# Designing a minibinder against Elusimicrobium minutum SixA

The target was the putative phosphohistidine phosphatase SixA from Elusimicrobium minutum.

Target sequence: MIYNLNMTSIIFMRHSYALDALESGAKTDAGRVLSTKGITAAEQASKALELRGVKPVKILSSTLKRAIQTAEITSKHFNVPVKQNIELNGGLPTTKYWQFIKENSVENKTIIVISHNPDISVLISALANEHISLAPAEFAVISFEENFSKAILEPIVKEDLNDVR

Starting binder sequence: MTLEEQVDKFLKFYFKENGNKETIKKDLDKYVKLFREYAKIVEEIQGVKLNVDSHSDEEIKEEMKEKIKELS

All structures and outcomes described here come from computation, and none was measured in the laboratory.

## E44M

With E44M, predicted binding suffered. In the binder's third helix, Glu44 had hydrogen-bonded to the target's Trp98 and formed a salt bridge with its Lys102. Methionine only grazed those residues and Ser149, and binder Ile41 lost contact with target Leu123. An uncharged thioether is a poor substitute for a carboxylate, which probably explains the decline. The starting design remained the baseline.

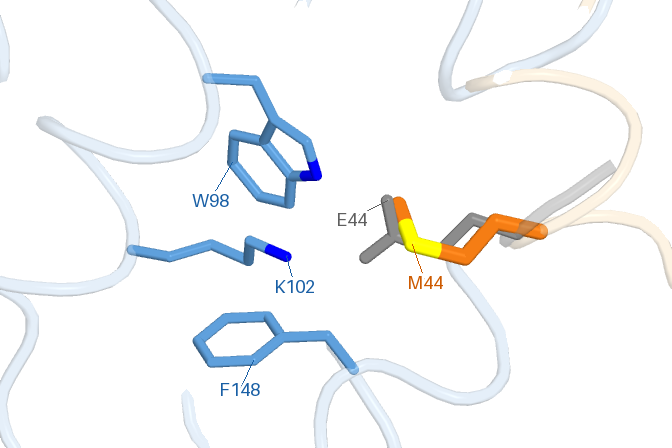
E44M is shown near Trp98, Lys102 and Phe148, with the old side chain gray, the new one orange and target residues blue. In every panel, a dashed line is a polar contact in that particular model; the text goes by what most predictions agree on, which may be fewer bonds.

## F13V

Versus the baseline, F13V was predicted to bind far better. Phe13, in the binder's first helix, had rested against target Val122 and His131. Valine kept these partners and added Ser121, while binder Tyr38 now also reached Val122. A smaller hydrophobic side chain may have let the helices settle more snugly on the target. This mutant became the baseline.

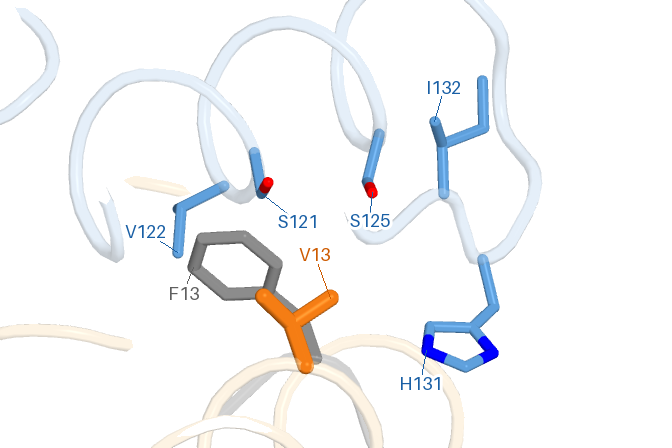
F13V is shown with target Ser121, Val122, Ser125, His131 and Ile132, the old binder overlaid on the new pose.

## K12T

When K12T was introduced, predicted affinity fell sharply. Lys12 in the first helix had lain against target His131. Threonine did too, and binder Lys16 joined it there, so the contacts do not explain the loss. One possibility is that a short, β-branched residue supported the helix less well. Lys12 was kept.

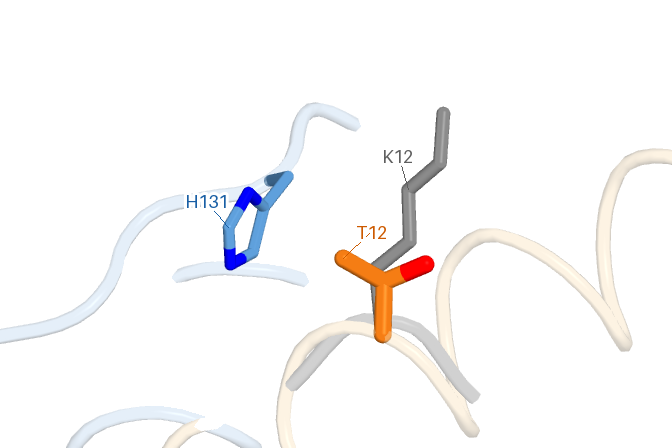
K12T is shown beside target His131.

## M1Q

For M1Q, computed binding was essentially unaffected. Met1, at the binder's N-terminus, had touched target Asn129, whereas glutamine found no lasting partner. Elsewhere, binder Glu17 gained a salt bridge to target Arg14, and binder Val13 lost contact with His131. The terminal contact appeared dispensable, and the baseline stood.

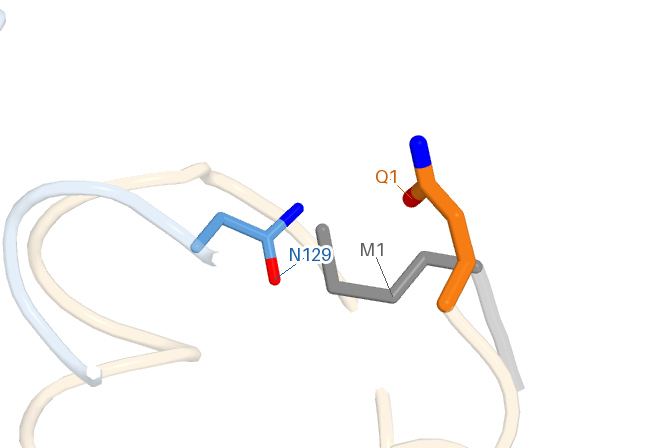
M1Q is shown near target Asn129.

## Y38F

Compared with the baseline, Y38F was predicted to bind about equally well. Phenylalanine at this third-helix position covered the same target residues as tyrosine, namely Val122, Ser125 and Ala126, although binder Val13 drew away from His131. The hydroxyl therefore seemed to contribute little. With no clear gain, Tyr38 stayed.

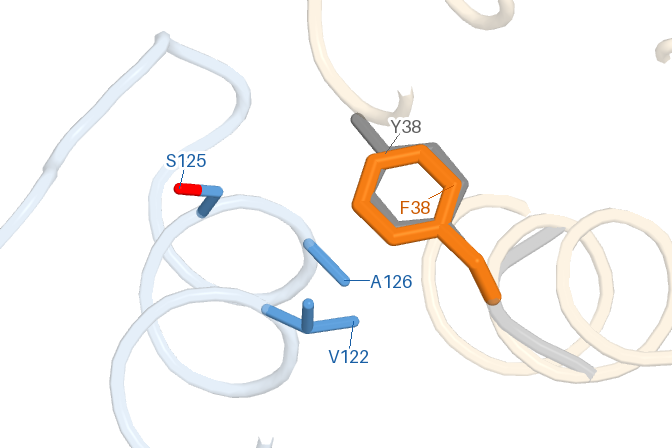
Y38F is shown with target Val122, Ser125 and Ala126.

## K12D

With K12D in the binder, predicted affinity dropped steeply. Aspartate kept lysine's contact with target His131 and added a hydrogen bond to it, and binder Lys16 also moved against that histidine. However, binder Lys9 lost a hydrogen bond to target Asn129, and binder Ile41 parted from Leu127. Threonine and aspartate both shorten the side chain and remove its positive charge, so either feature of lysine may have mattered. Lys12 was retained.

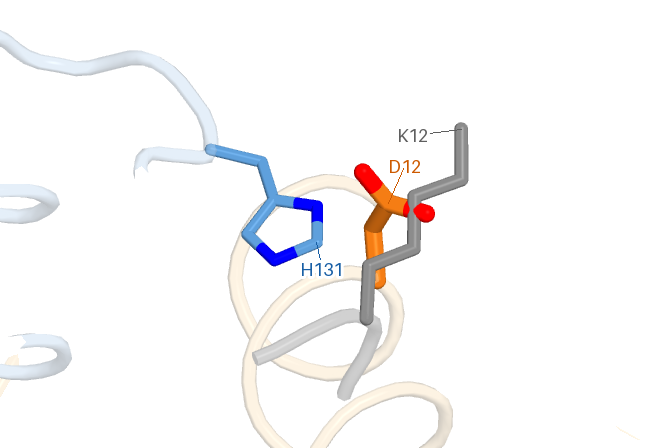
K12D is shown next to target His131.

## Y38L

In the case of Y38L, modelled binding suffered badly. Leucine held on to target Val122 and reached Thr94, but gave up Ser125 and Ala126, and the binder shifted. Its Tyr14 took over those vacated residues, and its Val13 made a backbone hydrogen bond to His131. Binder Gln6 and Lys9 lost hydrogen bonds to Asn129, and Lys12 left His131.

Since phenylalanine had been tolerated, a broad aromatic ring probably helped hold the pose. The baseline was unchanged.

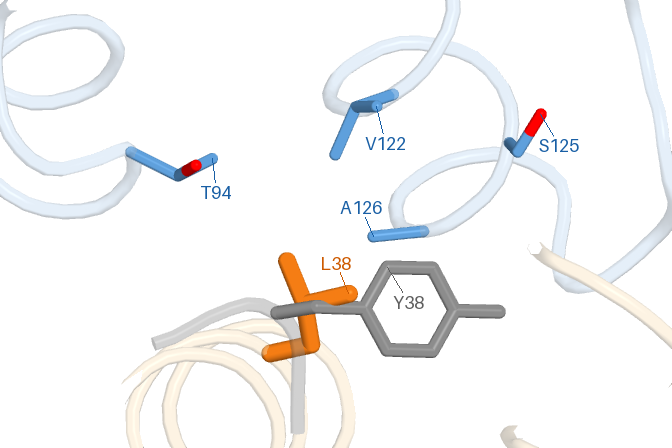
Y38L is shown among target Thr94, Val122, Ser125 and Ala126.

## E37D

Against the baseline, E37D was predicted to bind worse. From the third helix, Glu37 had touched target Pro93 and Thr95, hydrogen-bonding to the threonine's side chain and backbone. Aspartate still bonded to Thr95, but missed its backbone and Pro93, while binder Ile41 lost Leu127. With the charge conserved, shorter reach was the likely cause. Glu37 stayed.

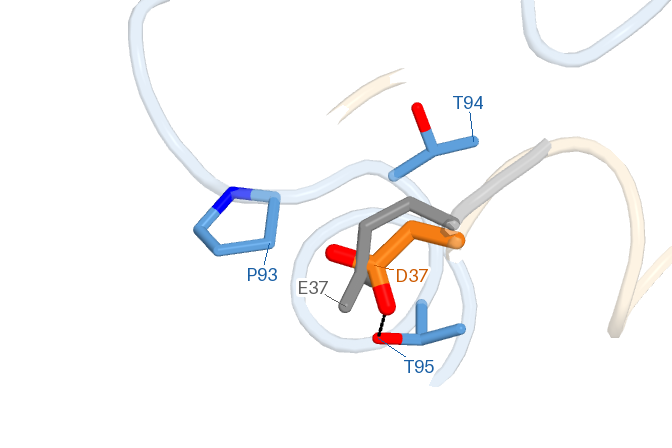
E37D is shown beside target Pro93, Thr94 and Thr95.

## V13K

When V13K went into the binder, predicted affinity fell by a wide margin. Valine had nestled against target Ser121, Val122 and His131, but the lysine mutant could not be placed reliably on the target. Its contacts therefore cannot be interpreted, although a long, charged side chain would plausibly be hard to accommodate in this close fit. Val13 was kept.

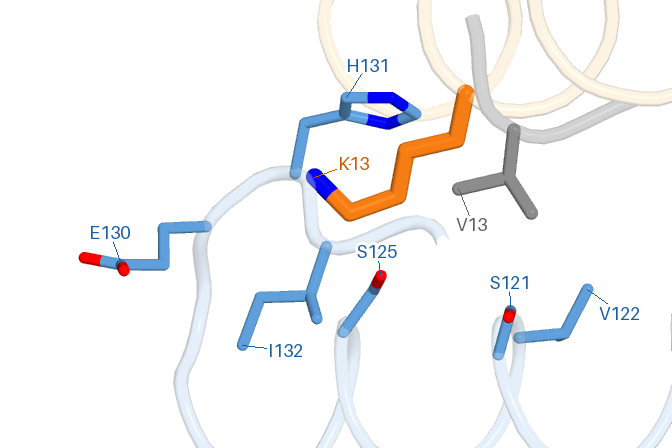
V13K is shown with target Ser121, Val122, Ser125, Glu130, His131 and Ile132.

## I41V

As for I41V, predicted binding improved. Ile41, in the third helix, had contacted target Thr94, Thr95, Trp98, Leu123, Ala126 and Leu127. Valine kept all but the leucines. Binder Gln46 gained a hydrogen bond to the Ala126 backbone, while binder Val13 lost His131 and Glu37 lost its bond to the Thr95 backbone.

Removing a methyl group while preserving the β-branch may have seated the helix more comfortably, even with fewer partners. The replacement was carried into the new baseline.

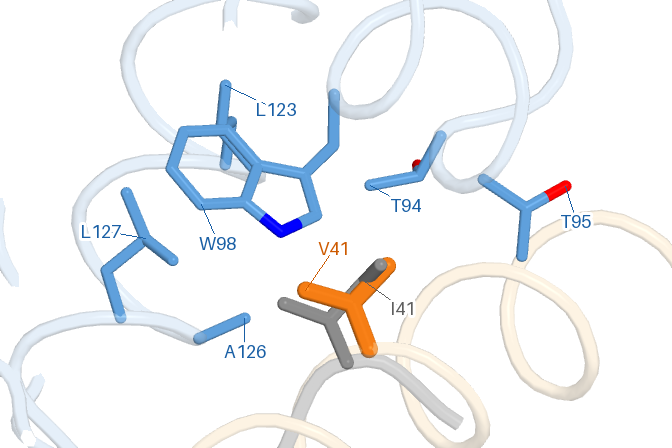
I41V is shown among target Thr94, Thr95, Trp98, Leu123, Ala126 and Leu127.

## E17L

Relative to that baseline, E17L was expected to bind about as well. Glu17 in the first helix had hydrogen-bonded to target Asn117 and leaned on Asn117 and Pro118. Leucine preserved the packing without the bond. Binder Val13 regained His131, and Glu37 regained the Thr95 backbone. The carboxylate seemed optional, but the replacement offered no advantage and was not adopted.

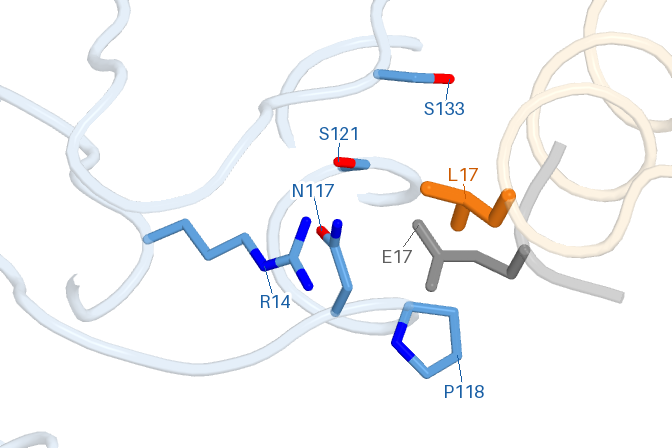
E17L is shown with target Arg14, Asn117, Pro118, Ser121 and Ser133.

## Q46E

With Q46E installed, predicted affinity held roughly steady. Gln46 in the third helix had hydrogen-bonded to the backbone of target Ala126 and Leu127. Glutamate, which cannot donate to backbone carbonyls, kept only the contact with Asn129. Binder Glu37 meanwhile gained contact with Thr94 and a bond to the Thr95 backbone, perhaps compensating. Gln46 remained.

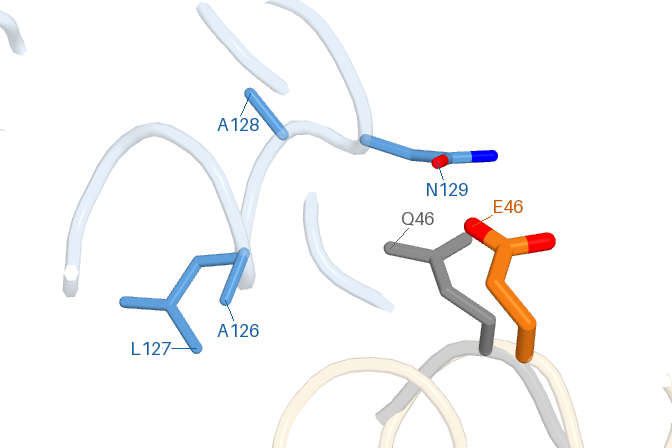
Q46E is shown beside target Ala126, Leu127, Ala128 and Asn129.

## V13E

For V13E, computed binding suffered. Glutamate retained valine's contacts with target Ser121 and Val122, reached Pro118, and hydrogen-bonded to Asn117 and Ser133. Binder Lys16 also bonded to Ser133. These gains may not have repaid the cost of stripping water from a charge beside Val122. Together with the phenylalanine and lysine results, this suggested a site suited to a small, nonpolar residue. Val13 stayed.

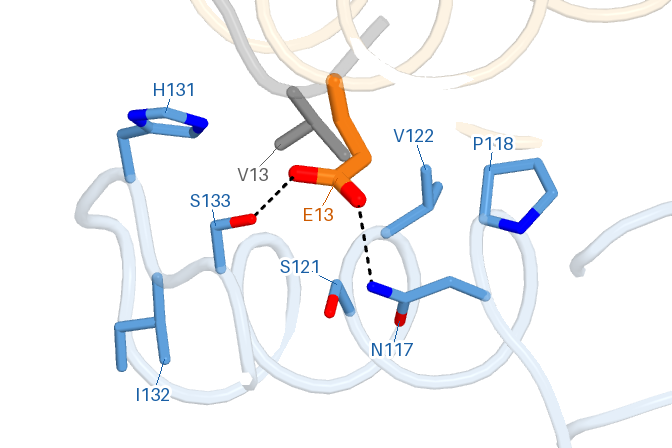
V13E is shown with target Asn117, Pro118, Ser121, Val122, His131, Ile132 and Ser133.

## E37V

Versus the baseline, E37V was predicted to bind less well. Valine still touched target Pro93, but could not make glutamate's hydrogen bond to Thr95. Aspartate had offered polarity without reach, and valine was both short and nonpolar, so the position seemed to need length and a hydrogen-bonding tip together. Glu37 was retained.

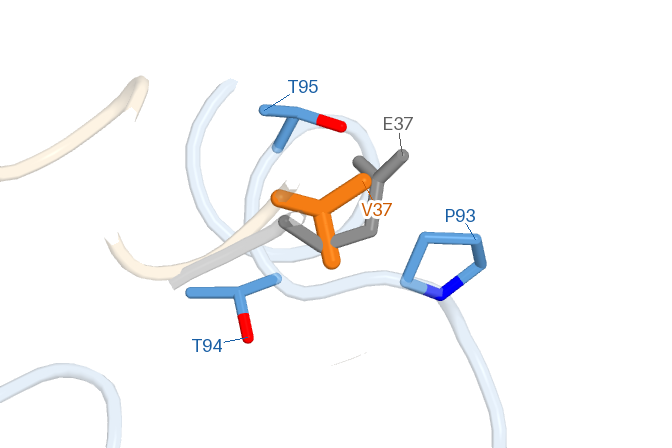
E37V is shown near target Pro93, Thr94 and Thr95.

## Q6T

When Q6T was introduced, predicted affinity declined. Gln6 in the first helix had hydrogen-bonded to target Asn129, and threonine, probably too short, made no persistent contact. Binder Lys9 also lost Glu130, and Gln46 lost its bond to the Ala126 backbone. New bonds from binder Glu17 to Ser133 and from Glu37 to the Thr95 backbone apparently did not compensate. The baseline stood.

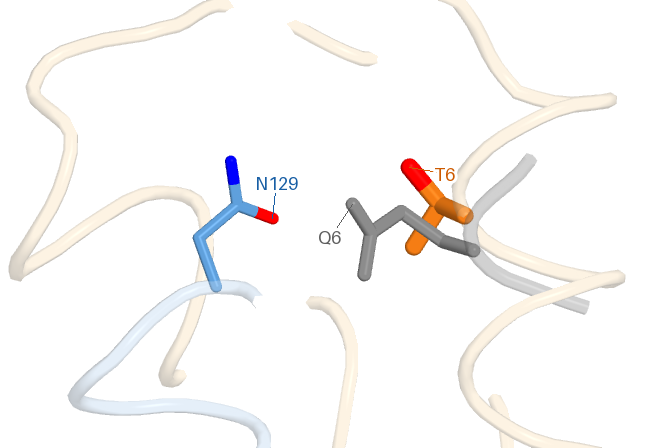
Q6T is shown near target Asn129.

## K16D

With K16D, modelled binding improved. Lys16 in the first helix had simply rested against target Ser133. Aspartate kept that contact and added hydrogen bonds to His131 and Ser133, with no other contacts changing. Its short carboxylate seemed well placed to accept bonds from this loop. Aspartate at position 12 had also bonded to His131, yet with the opposite result, showing how much placement can matter. This mutant became the baseline.

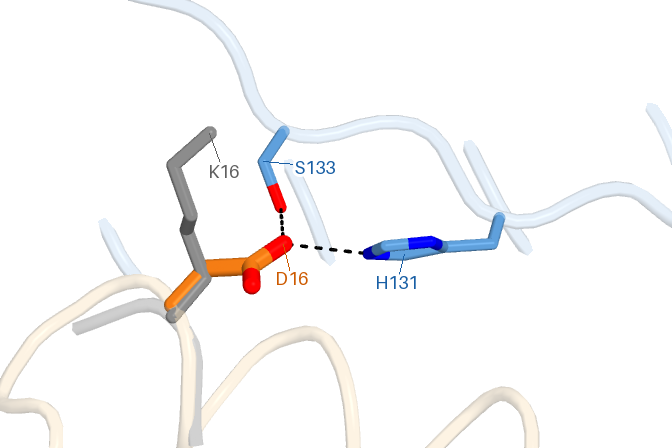
K16D is shown with target His131 and Ser133.

## M1Q

Tested against the updated baseline, M1Q was again predicted to bind about equally well. This time the terminal glutamine hydrogen-bonded to target Asn129, which methionine had merely touched. An exposed bond at a mobile chain end competes with water and probably added little. Met1 was kept.

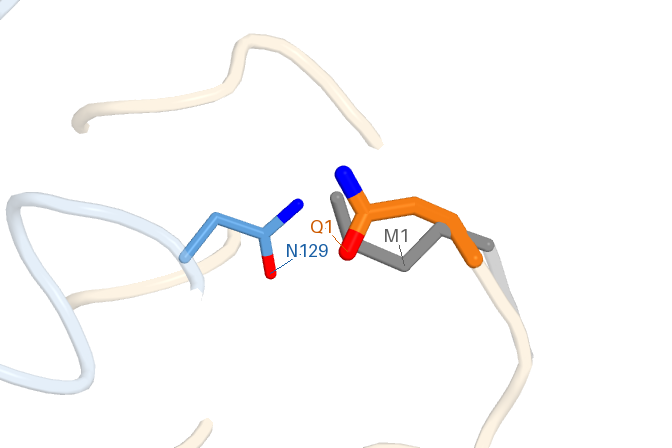
M1Q is shown beside target Asn129.

## F10Y

With F10Y in the binder, predicted affinity fell. Both aromatic residues at this first-helix position lay against target Val122, and the mutant gained a salt bridge between binder Glu17 and target Arg14. The contacts leave the decline unexplained, though the added hydroxyl may have been unwelcome in nonpolar surroundings. Phe10 stayed.

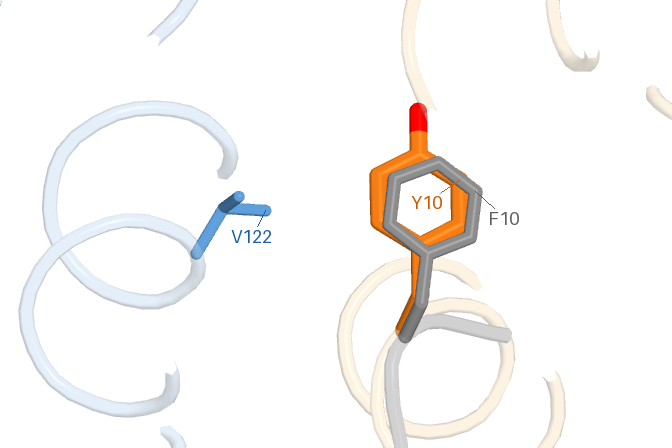
F10Y is shown next to target Val122.

## V41L

In the case of V41L, predicted binding suffered greatly. Leucine kept target Trp98 and Ala126 but lost Thr94 and Thr95. Binder Lys40 also left Thr95, and Glu44 lost its hydrogen bond to Trp98. Leucine is the same size as isoleucine but branches farther from the backbone, and it may have pushed neighbouring residues away from the target. The preference for valine over both suggested a tight site that favored a compact β-branched residue. Val41 was retained.

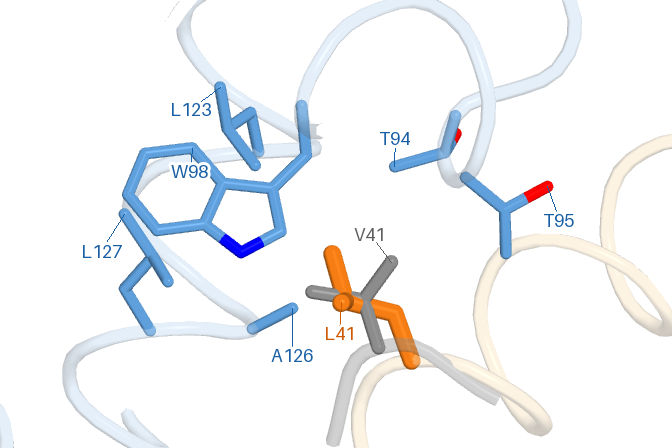
V41L is shown among target Thr94, Thr95, Trp98, Leu123, Ala126 and Leu127.

## The final design

The best design carried F13V+I41V+K16D. It was predicted to bind far better than the starting sequence, and its interface was modelled with confidence.

Final binder sequence: MTLEEQVDKFLKVYFDENGNKETIKKDLDKYVKLFREYAKVVEEIQGVKLNVDSHSDEEIKEEMKEKIKELS

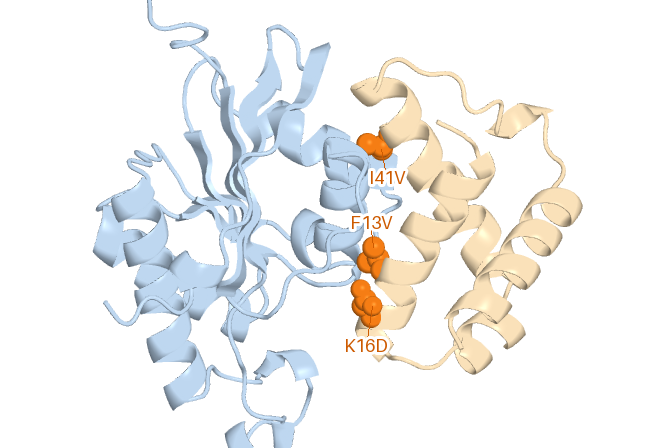
The whole final complex is shown with the target pale blue, the binder pale orange and the side chains that differ from the start as orange spheres.

## What this target wants from a binder

The predictions favored a close hydrophobic fit against the target helix bearing Val122 and Ala126, and against nearby Trp98. Small valines suited binder positions 13 and 41. Position 38 called for an aromatic ring, with or without a hydroxyl, while position 10 preferred phenylalanine to tyrosine. Binder Tyr14, Val42 and Ile45 added further packing but were not varied.

Around this core, the predictions favored polar side chains of suitable length. Binder Glu37 reached target Thr95, Glu44 engaged Trp98 and Lys102, Gln6 met Asn129, and Asp16 bonded to His131 and Ser133. Lysine was strongly preferred at position 12, for reasons that remained uncertain. Positions 1, 17 and 46 tolerated the replacements tried.

The predictions argued against charge or extra bulk at position 13, leucine at 38 or 41, shorter side chains at 6, 12 and 37, and loss of the carboxylate at 44. Added hydrogen bonds did not reliably improve predicted binding, and the largest gain came from making a hydrophobic side chain smaller.